Side-chain swaps in a minibinder against prefoldin subunit alpha

The surface covered by the binder is a helical face of prefoldin subunit alpha from a Candidatus Woesearchaeota archaeon, where nonpolar side chains lie among glutamines and charged residues. All structures and effects on binding described here are computed, not measured, and may be mistaken.

Target sequence: MAKKQEKNQAKEQSKETEEQKEQKLRQAYMELQMMGQQLKQLQQQIQQVDAQIEELSQTEAALNEIPKAETGSEMLAPLASGIFLKTKLEENKNVVLNVGGGTAVEKTIEETKKLVEDQKKEIVKVREQLAEQFENMSAQVQTMQLQMGE

Starting binder, 92 residues: RRLRRGRRRRRLRRLFRAFLEALLEIMRELAEALGLDEEEFEDFMEEIYRAANGNGSSDPEEQMEAFDEILEEFDELFDEMMEESRRRRRRR

Each variant is built from, and compared with, the best design so far, called the parent. Swaps are always in the binder. The first parent is the starting design, which has no reliably modelled position on the target.

Variant 1. The swaps are R to K at position 8, in helix 1, and E to T at position 61, in helix 3. Neither original residue has a dependable contact. The pair is predicted to leave binding about unchanged. The placement stays uncertain, so keeping one positive charge and removing one negative charge does not settle it. The parent is retained.

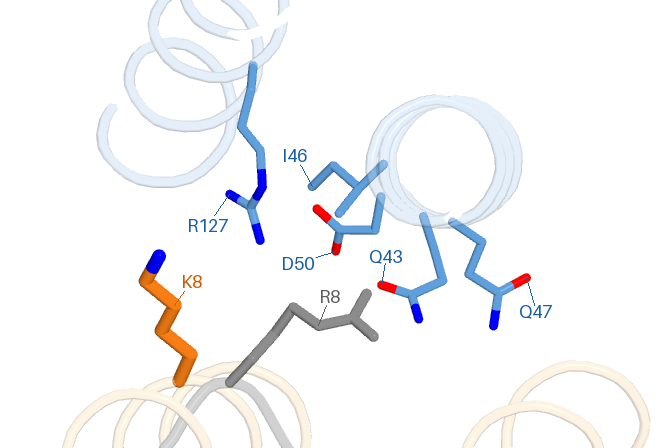
R to K at position 8 with target Q43, Q47, D50 and R127, showing the old side chain in gray, the new one in orange and target residues in blue. Here and below, any dashes link polar atoms that lie close in one sampled model; a bond that most other predictions lack is treated as absent in the text.

Variant 2. E to I at position 29, in helix 1, comes with D to P at position 68, in helix 3, both at sites with no known partner. If these swaps are made, the binder is expected to bind worse. No reliable complex emerges. Proline lacks the backbone NH that a helix uses for hydrogen bonding and may disturb helix 3, though its effect is not isolated.

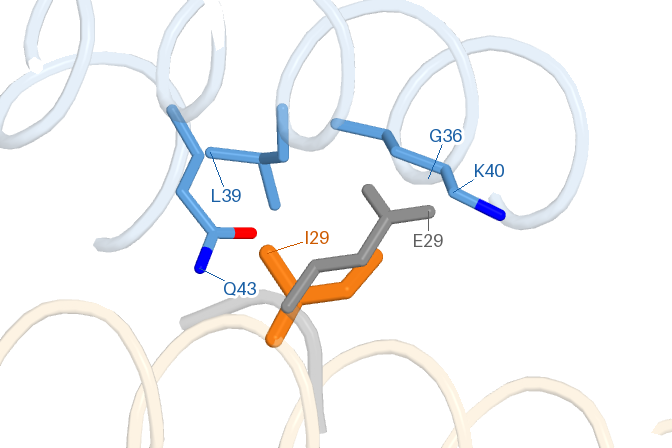
E to I at position 29, with the old binder laid onto the new pose and target G36, L39, K40 and Q43 drawn.

Variant 3. This variant combines E to L at position 29 with L to Y at position 71, in helix 3. The contacts of the original residues are undefined. The model output is impaired binding. The variant also lacks a trustworthy placement, so no contact explains the decline, and it is set aside.

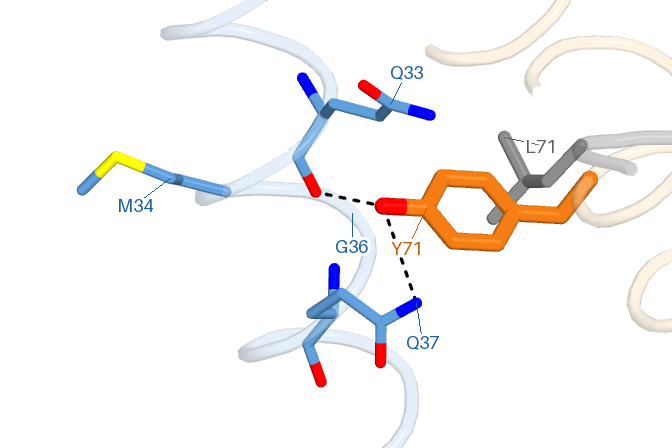
L to Y at position 71, with target Q33, M34, G36 and Q37.

Variant 4. The only swap is F to H at position 74, in helix 3, where the phenylalanine has no established target contact. It weakens predicted binding, and the complex remains unresolved. Histidine is smaller and more polar and may pack less well within the binder, but no contacts support that inference.

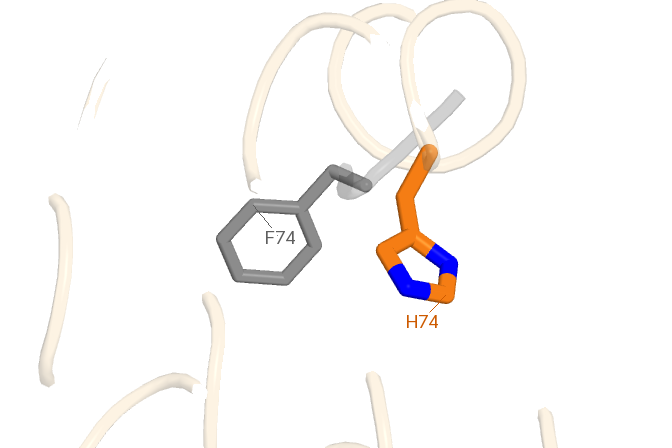
F to H at position 74, with the old binder laid onto the new pose and no target residue close enough to draw.

Variant 5. The only swap is I to V at position 26, in helix 1, a residue with no assignable partner so far. With this swap, the binder is predicted to bind far better. A well-defined complex appears, with binder V26 resting against target L25, Y29, L32 and M148. Valine is still branched and nonpolar but one carbon smaller, which may let helix 1 seat closely on this hydrophobic patch. This variant becomes the parent.

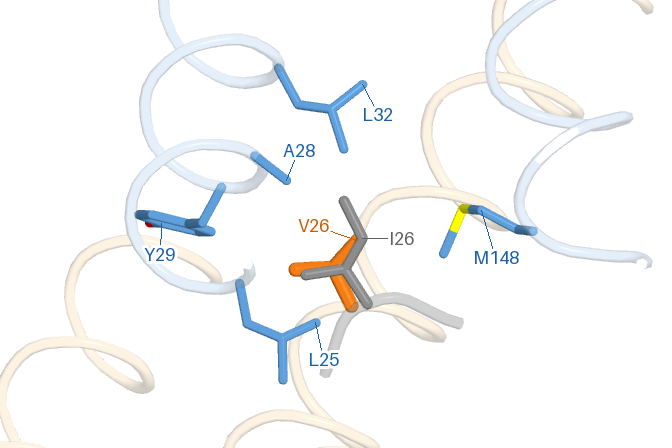
I to V at position 26, with target L25, A28, Y29, L32 and M148.

Variant 6. The swap is D to S at position 75, in helix 3. The aspartate hydrogen bonds to target Y29 and Q33 through its side chain, and to Y29 through its backbone. The model indicates essentially unaltered binding. Serine keeps only the backbone bond, and binder A22 loses contact with target L32. The side-chain bonds probably add little, as is common where water competes for polar groups. The parent stays.

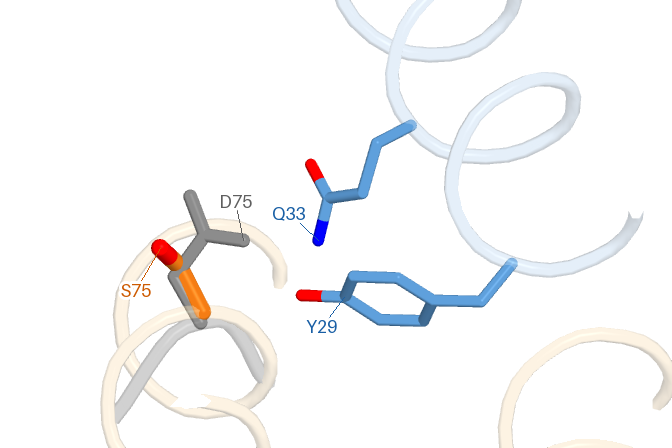
D to S at position 75, with target Y29 and Q33.

Variant 7. L to Y at position 34, in helix 1, is paired with F to V at position 74. The leucine lies against target E22, and the backbone of the phenylalanine hydrogen bonds to target Y29. Together the swaps greatly weaken predicted binding. The complex is no longer well defined. Tyrosine may crowd the end of helix 1, or valine may leave a gap where the ring sat. The latter would fit variant 4, but either swap could be responsible.

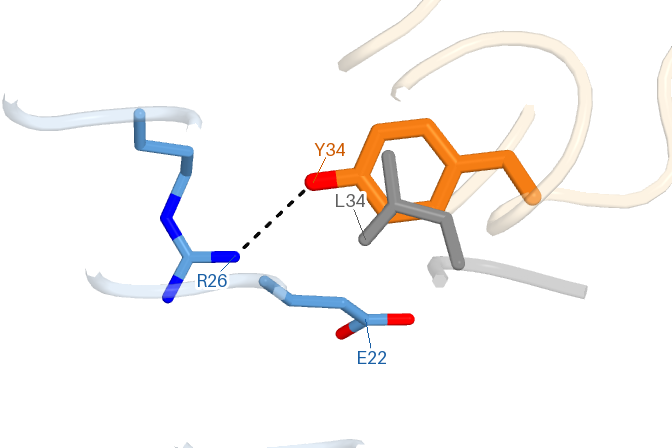
L to Y at position 34, with target E22 and R26.

Variant 8. F to S at position 19, in helix 1, accompanies E to I at position 29. The phenylalanine contacts target L32, M35, G36 and V141, while the glutamate touches target L25. If both swaps are made, the binder should bind far worse, according to the model. Its placement becomes uncertain. A small polar serine would leave a broad nonpolar patch uncovered, which is a plausible cause, although position 29 may also contribute.

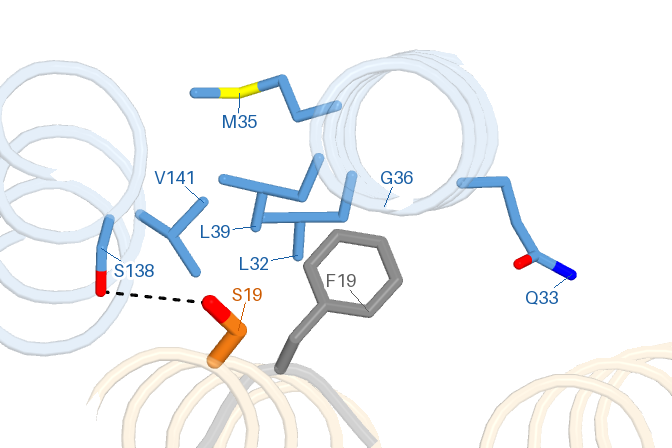
F to S at position 19, with target L32, M35, G36, L39 and V141.

Variant 9. Here E to N at position 29 is made alone, replacing the glutamate that rests on target L25. The computed result is severely impaired binding, and the defined complex is lost. Asparagine is shorter and less favorable in a helix, so it may both reach L25 poorly and destabilize helix 1. So modest a contact does not fully explain the size of the drop.

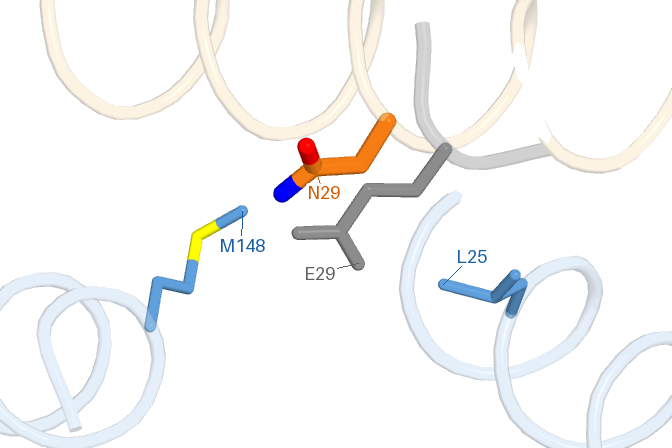
E to N at position 29, with the variant laid onto the earlier design's pose and target L25 and M148 drawn.

Variant 10. A to M at position 22, in helix 1, is combined with E to A at position 61. The alanine touches target L32, and the glutamate only grazes target Q47. The pair strengthens predicted binding. Binder M22 keeps L32 and extends to target V141, M144, Q145 and M148, while A61 remains marginal. Elsewhere, binder M64 and L71 gain packing on target L39 and Q33, and binder D68 hydrogen bonds to target Q37. Binder L12 loses target Q43, and binder V26 loses target L32. A flexible nonpolar chain filling space that alanine left open is the likeliest explanation, though neither swap is tested alone. Both are carried into the new parent.

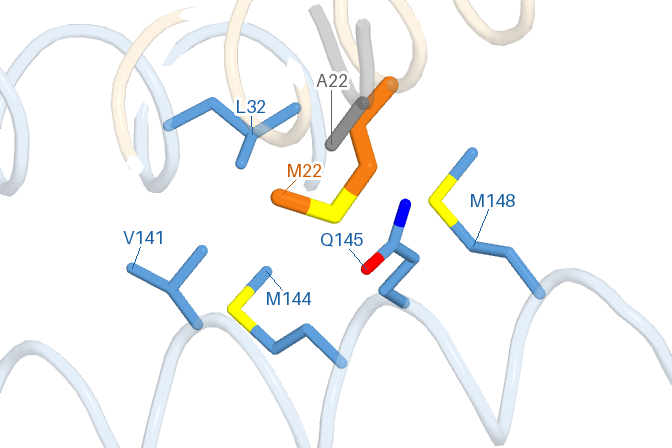
A to M at position 22, with target L32, V141, M144, Q145 and M148.

Variant 11. The swaps are L to F at position 30, in helix 1, and F to Y at position 78, in helix 3. The leucine sits against target E22, L25 and R26, and the phenylalanine against target R26, Y29 and M30. With both swaps, the binder is expected to bind much worse. The model can no longer place it reliably. Both residues grow beside target R26, so crowding or an awkwardly buried hydroxyl may be at fault. The parent is kept.

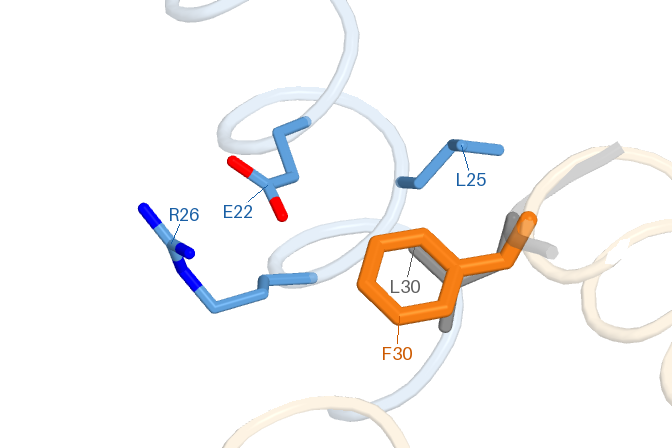
L to F at position 30, with target E22, L25 and R26.

Variant 12. E to R at position 29 comes with A to V at position 33, both in helix 1. The original residues touch target L25 and E22, respectively. The model reports about the same binding. Arginine keeps L25 and hydrogen bonds to the backbone of target M148, while valine adds target K21. Binder V26 gains target A28 and L32, but helix 3 loses the contacts acquired in variant 10, so gains and losses may cancel. The tolerated charge reversal suggests that a long, helix-friendly chain matters more at position 29 than negative charge. Neither swap is kept.

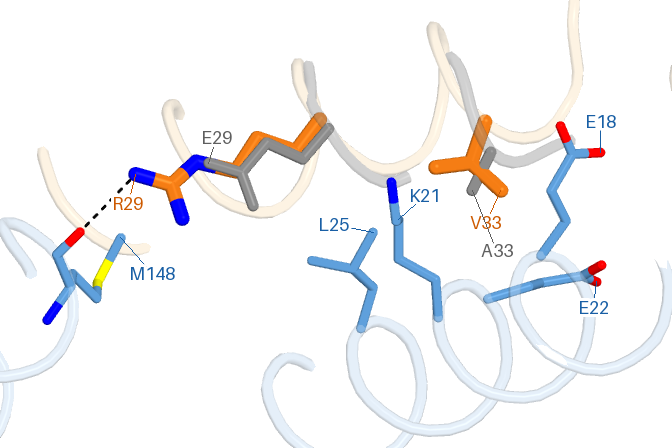
A to V at position 33 and E to R at position 29, with target E18, K21, E22, L25 and M148.

Variant 13. M to L at position 64 is paired with D to L at position 75, both in helix 3. The methionine contacts target L39, K40 and Q43, and the aspartate hydrogen bonds to target Y29. The swaps leave predicted binding roughly unchanged. Binder L64 trades target L39 for Q44, and binder L75 keeps its backbone bond to Y29 while leaning on target Q33. Binder L12 and P60 gain contacts, whereas binder V26, D68 and L71 lose some. As in variant 6, the aspartate side chain appears dispensable. The parent stays.

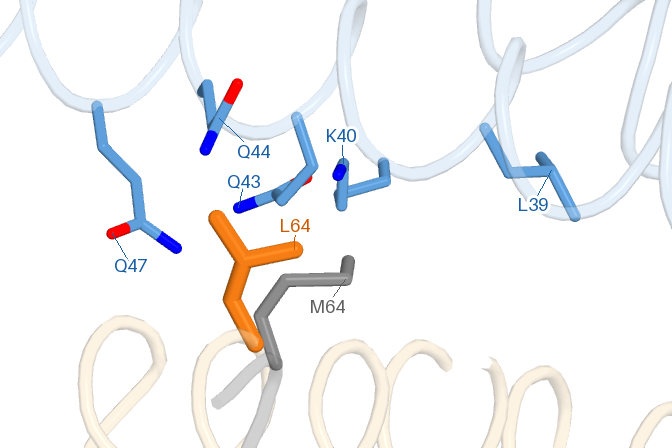
M to L at position 64, with target L39, K40, Q43, Q44 and Q47.

Variant 14. M to L at position 27, in helix 1, is combined with M to L at position 64. The first methionine touches target Y29, and the second target L39, K40 and Q43. If these swaps are made, the binder is predicted to bind better. Binder L27 stays on Y29, and binder L64 lies along target K40, Q43 and Q44. Binder L12 regains target Q43 and binder M82 reaches target R26, while binder L15, A33 and D68 lose contacts. Leucine is less flexible than methionine and may hold the packing more firmly. Variant 13 shares the swap at 64 without a gain, which hints at position 27, but it also alters position 75, so credit remains uncertain. Both leucines enter the parent.

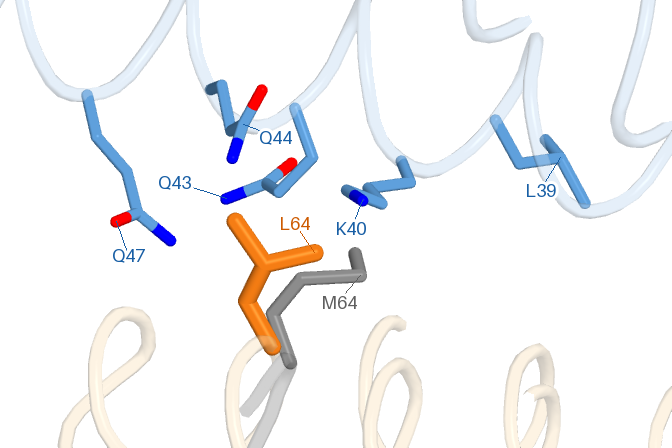
M to L at position 64, with target L39, K40, Q43, Q44 and Q47.

Variant 15. The swaps are E to Y at position 29 and L to N at position 71. The glutamate touches target L25. The leucine covers target Q33 and G36, and its backbone hydrogen bonds to Q33. The model output is impaired binding. The tyrosine keeps L25, while the asparagine hydrogen bonds to Q33 but gives up the leucine's packing. Binder F19, L64 and F67 lose contacts, although binder L15 and L23 gain some. A polar bond seems a poor substitute for nonpolar cover over a glycine, but the tyrosine may share the blame. The variant is dropped.

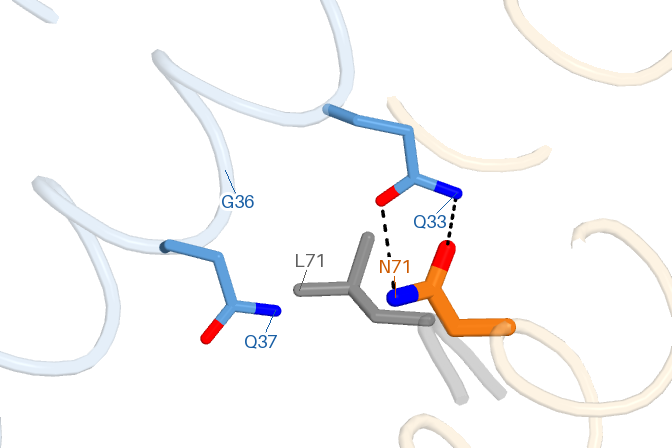
L to N at position 71, with target Q33, G36 and Q37.

Variant 16. L to F at position 15, in helix 1, accompanies F to M at position 67, in helix 3. The leucine rests on target F134, S138 and V141, and the phenylalanine on target G36. The pair weakens predicted binding. Binder F15 adds target L39, and binder F16 and A33 also gain contacts. However, binder M67 has no persistent partner, and binder F19 loses target M35 and L39. The new ring may displace F19, while methionine may cover the glycine less well than a flat ring. Neither swap is kept.

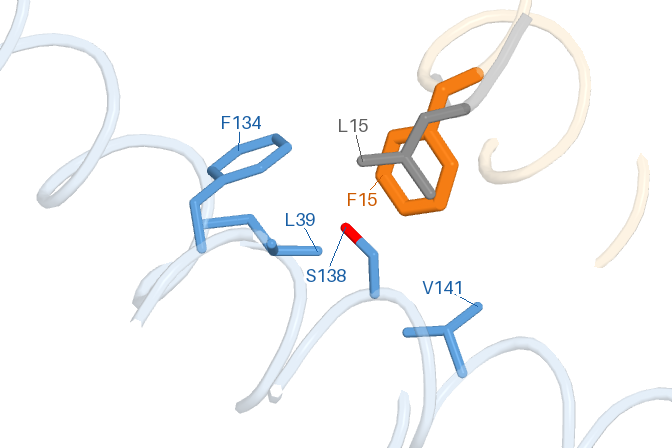
L to F at position 15, with target L39, F134, S138 and V141.

The best design overall is variant 14, which has a confidently modelled interface and is predicted to bind far better than the start. It carries A to M at position 22, I to V at 26, M to L at 27, E to A at 61 and M to L at 64.

Final sequence: RRLRRGRRRRRLRRLFRAFLEMLLEVLRELAEALGLDEEEFEDFMEEIYRAANGNGSSDPAEQLEAFDEILEEFDELFDEMMEESRRRRRRR

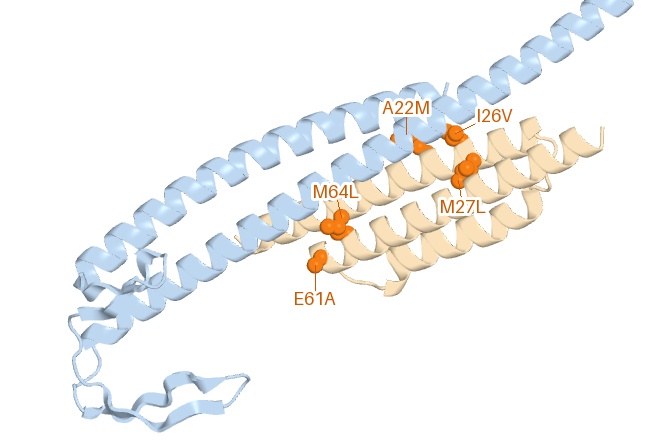
The whole final complex, with the target in pale blue, the binder in pale orange and side chains that differ from the start as orange spheres.

On this target, the predictions favor closely fitted nonpolar side chains on two binder helices. In helix 1, L15 and F19 cover the patch that includes target L32, M35, L39, F134 and V141, and a long, flexible M22 reaches target M144 and M148. Position 26 favors compact valine over isoleucine, the only gain traced to a single swap. Binder L23, L27, F74 and F78 gather around target Y29, and binder L30 fits against target E22, L25 and R26. In helix 3, F67 and L71 cover target G36, and L64 lies along target K40, Q43 and Q44.

Polar positions appear more forgiving. Binder D68 and R89 form salt bridges with target K40 and E22, although their value is not isolated. Position 75 accepts serine or leucine, and position 29 suits a long chain of either charge. The predictions argue against asparagine at 29 and histidine at 74. With less certainty, because the swaps come in pairs, they also disfavor small polar residues at 19 or 71, loss of the ring at 67 or 74, proline at 68, and extra bulk at 15, 30, 34, 71 or 78.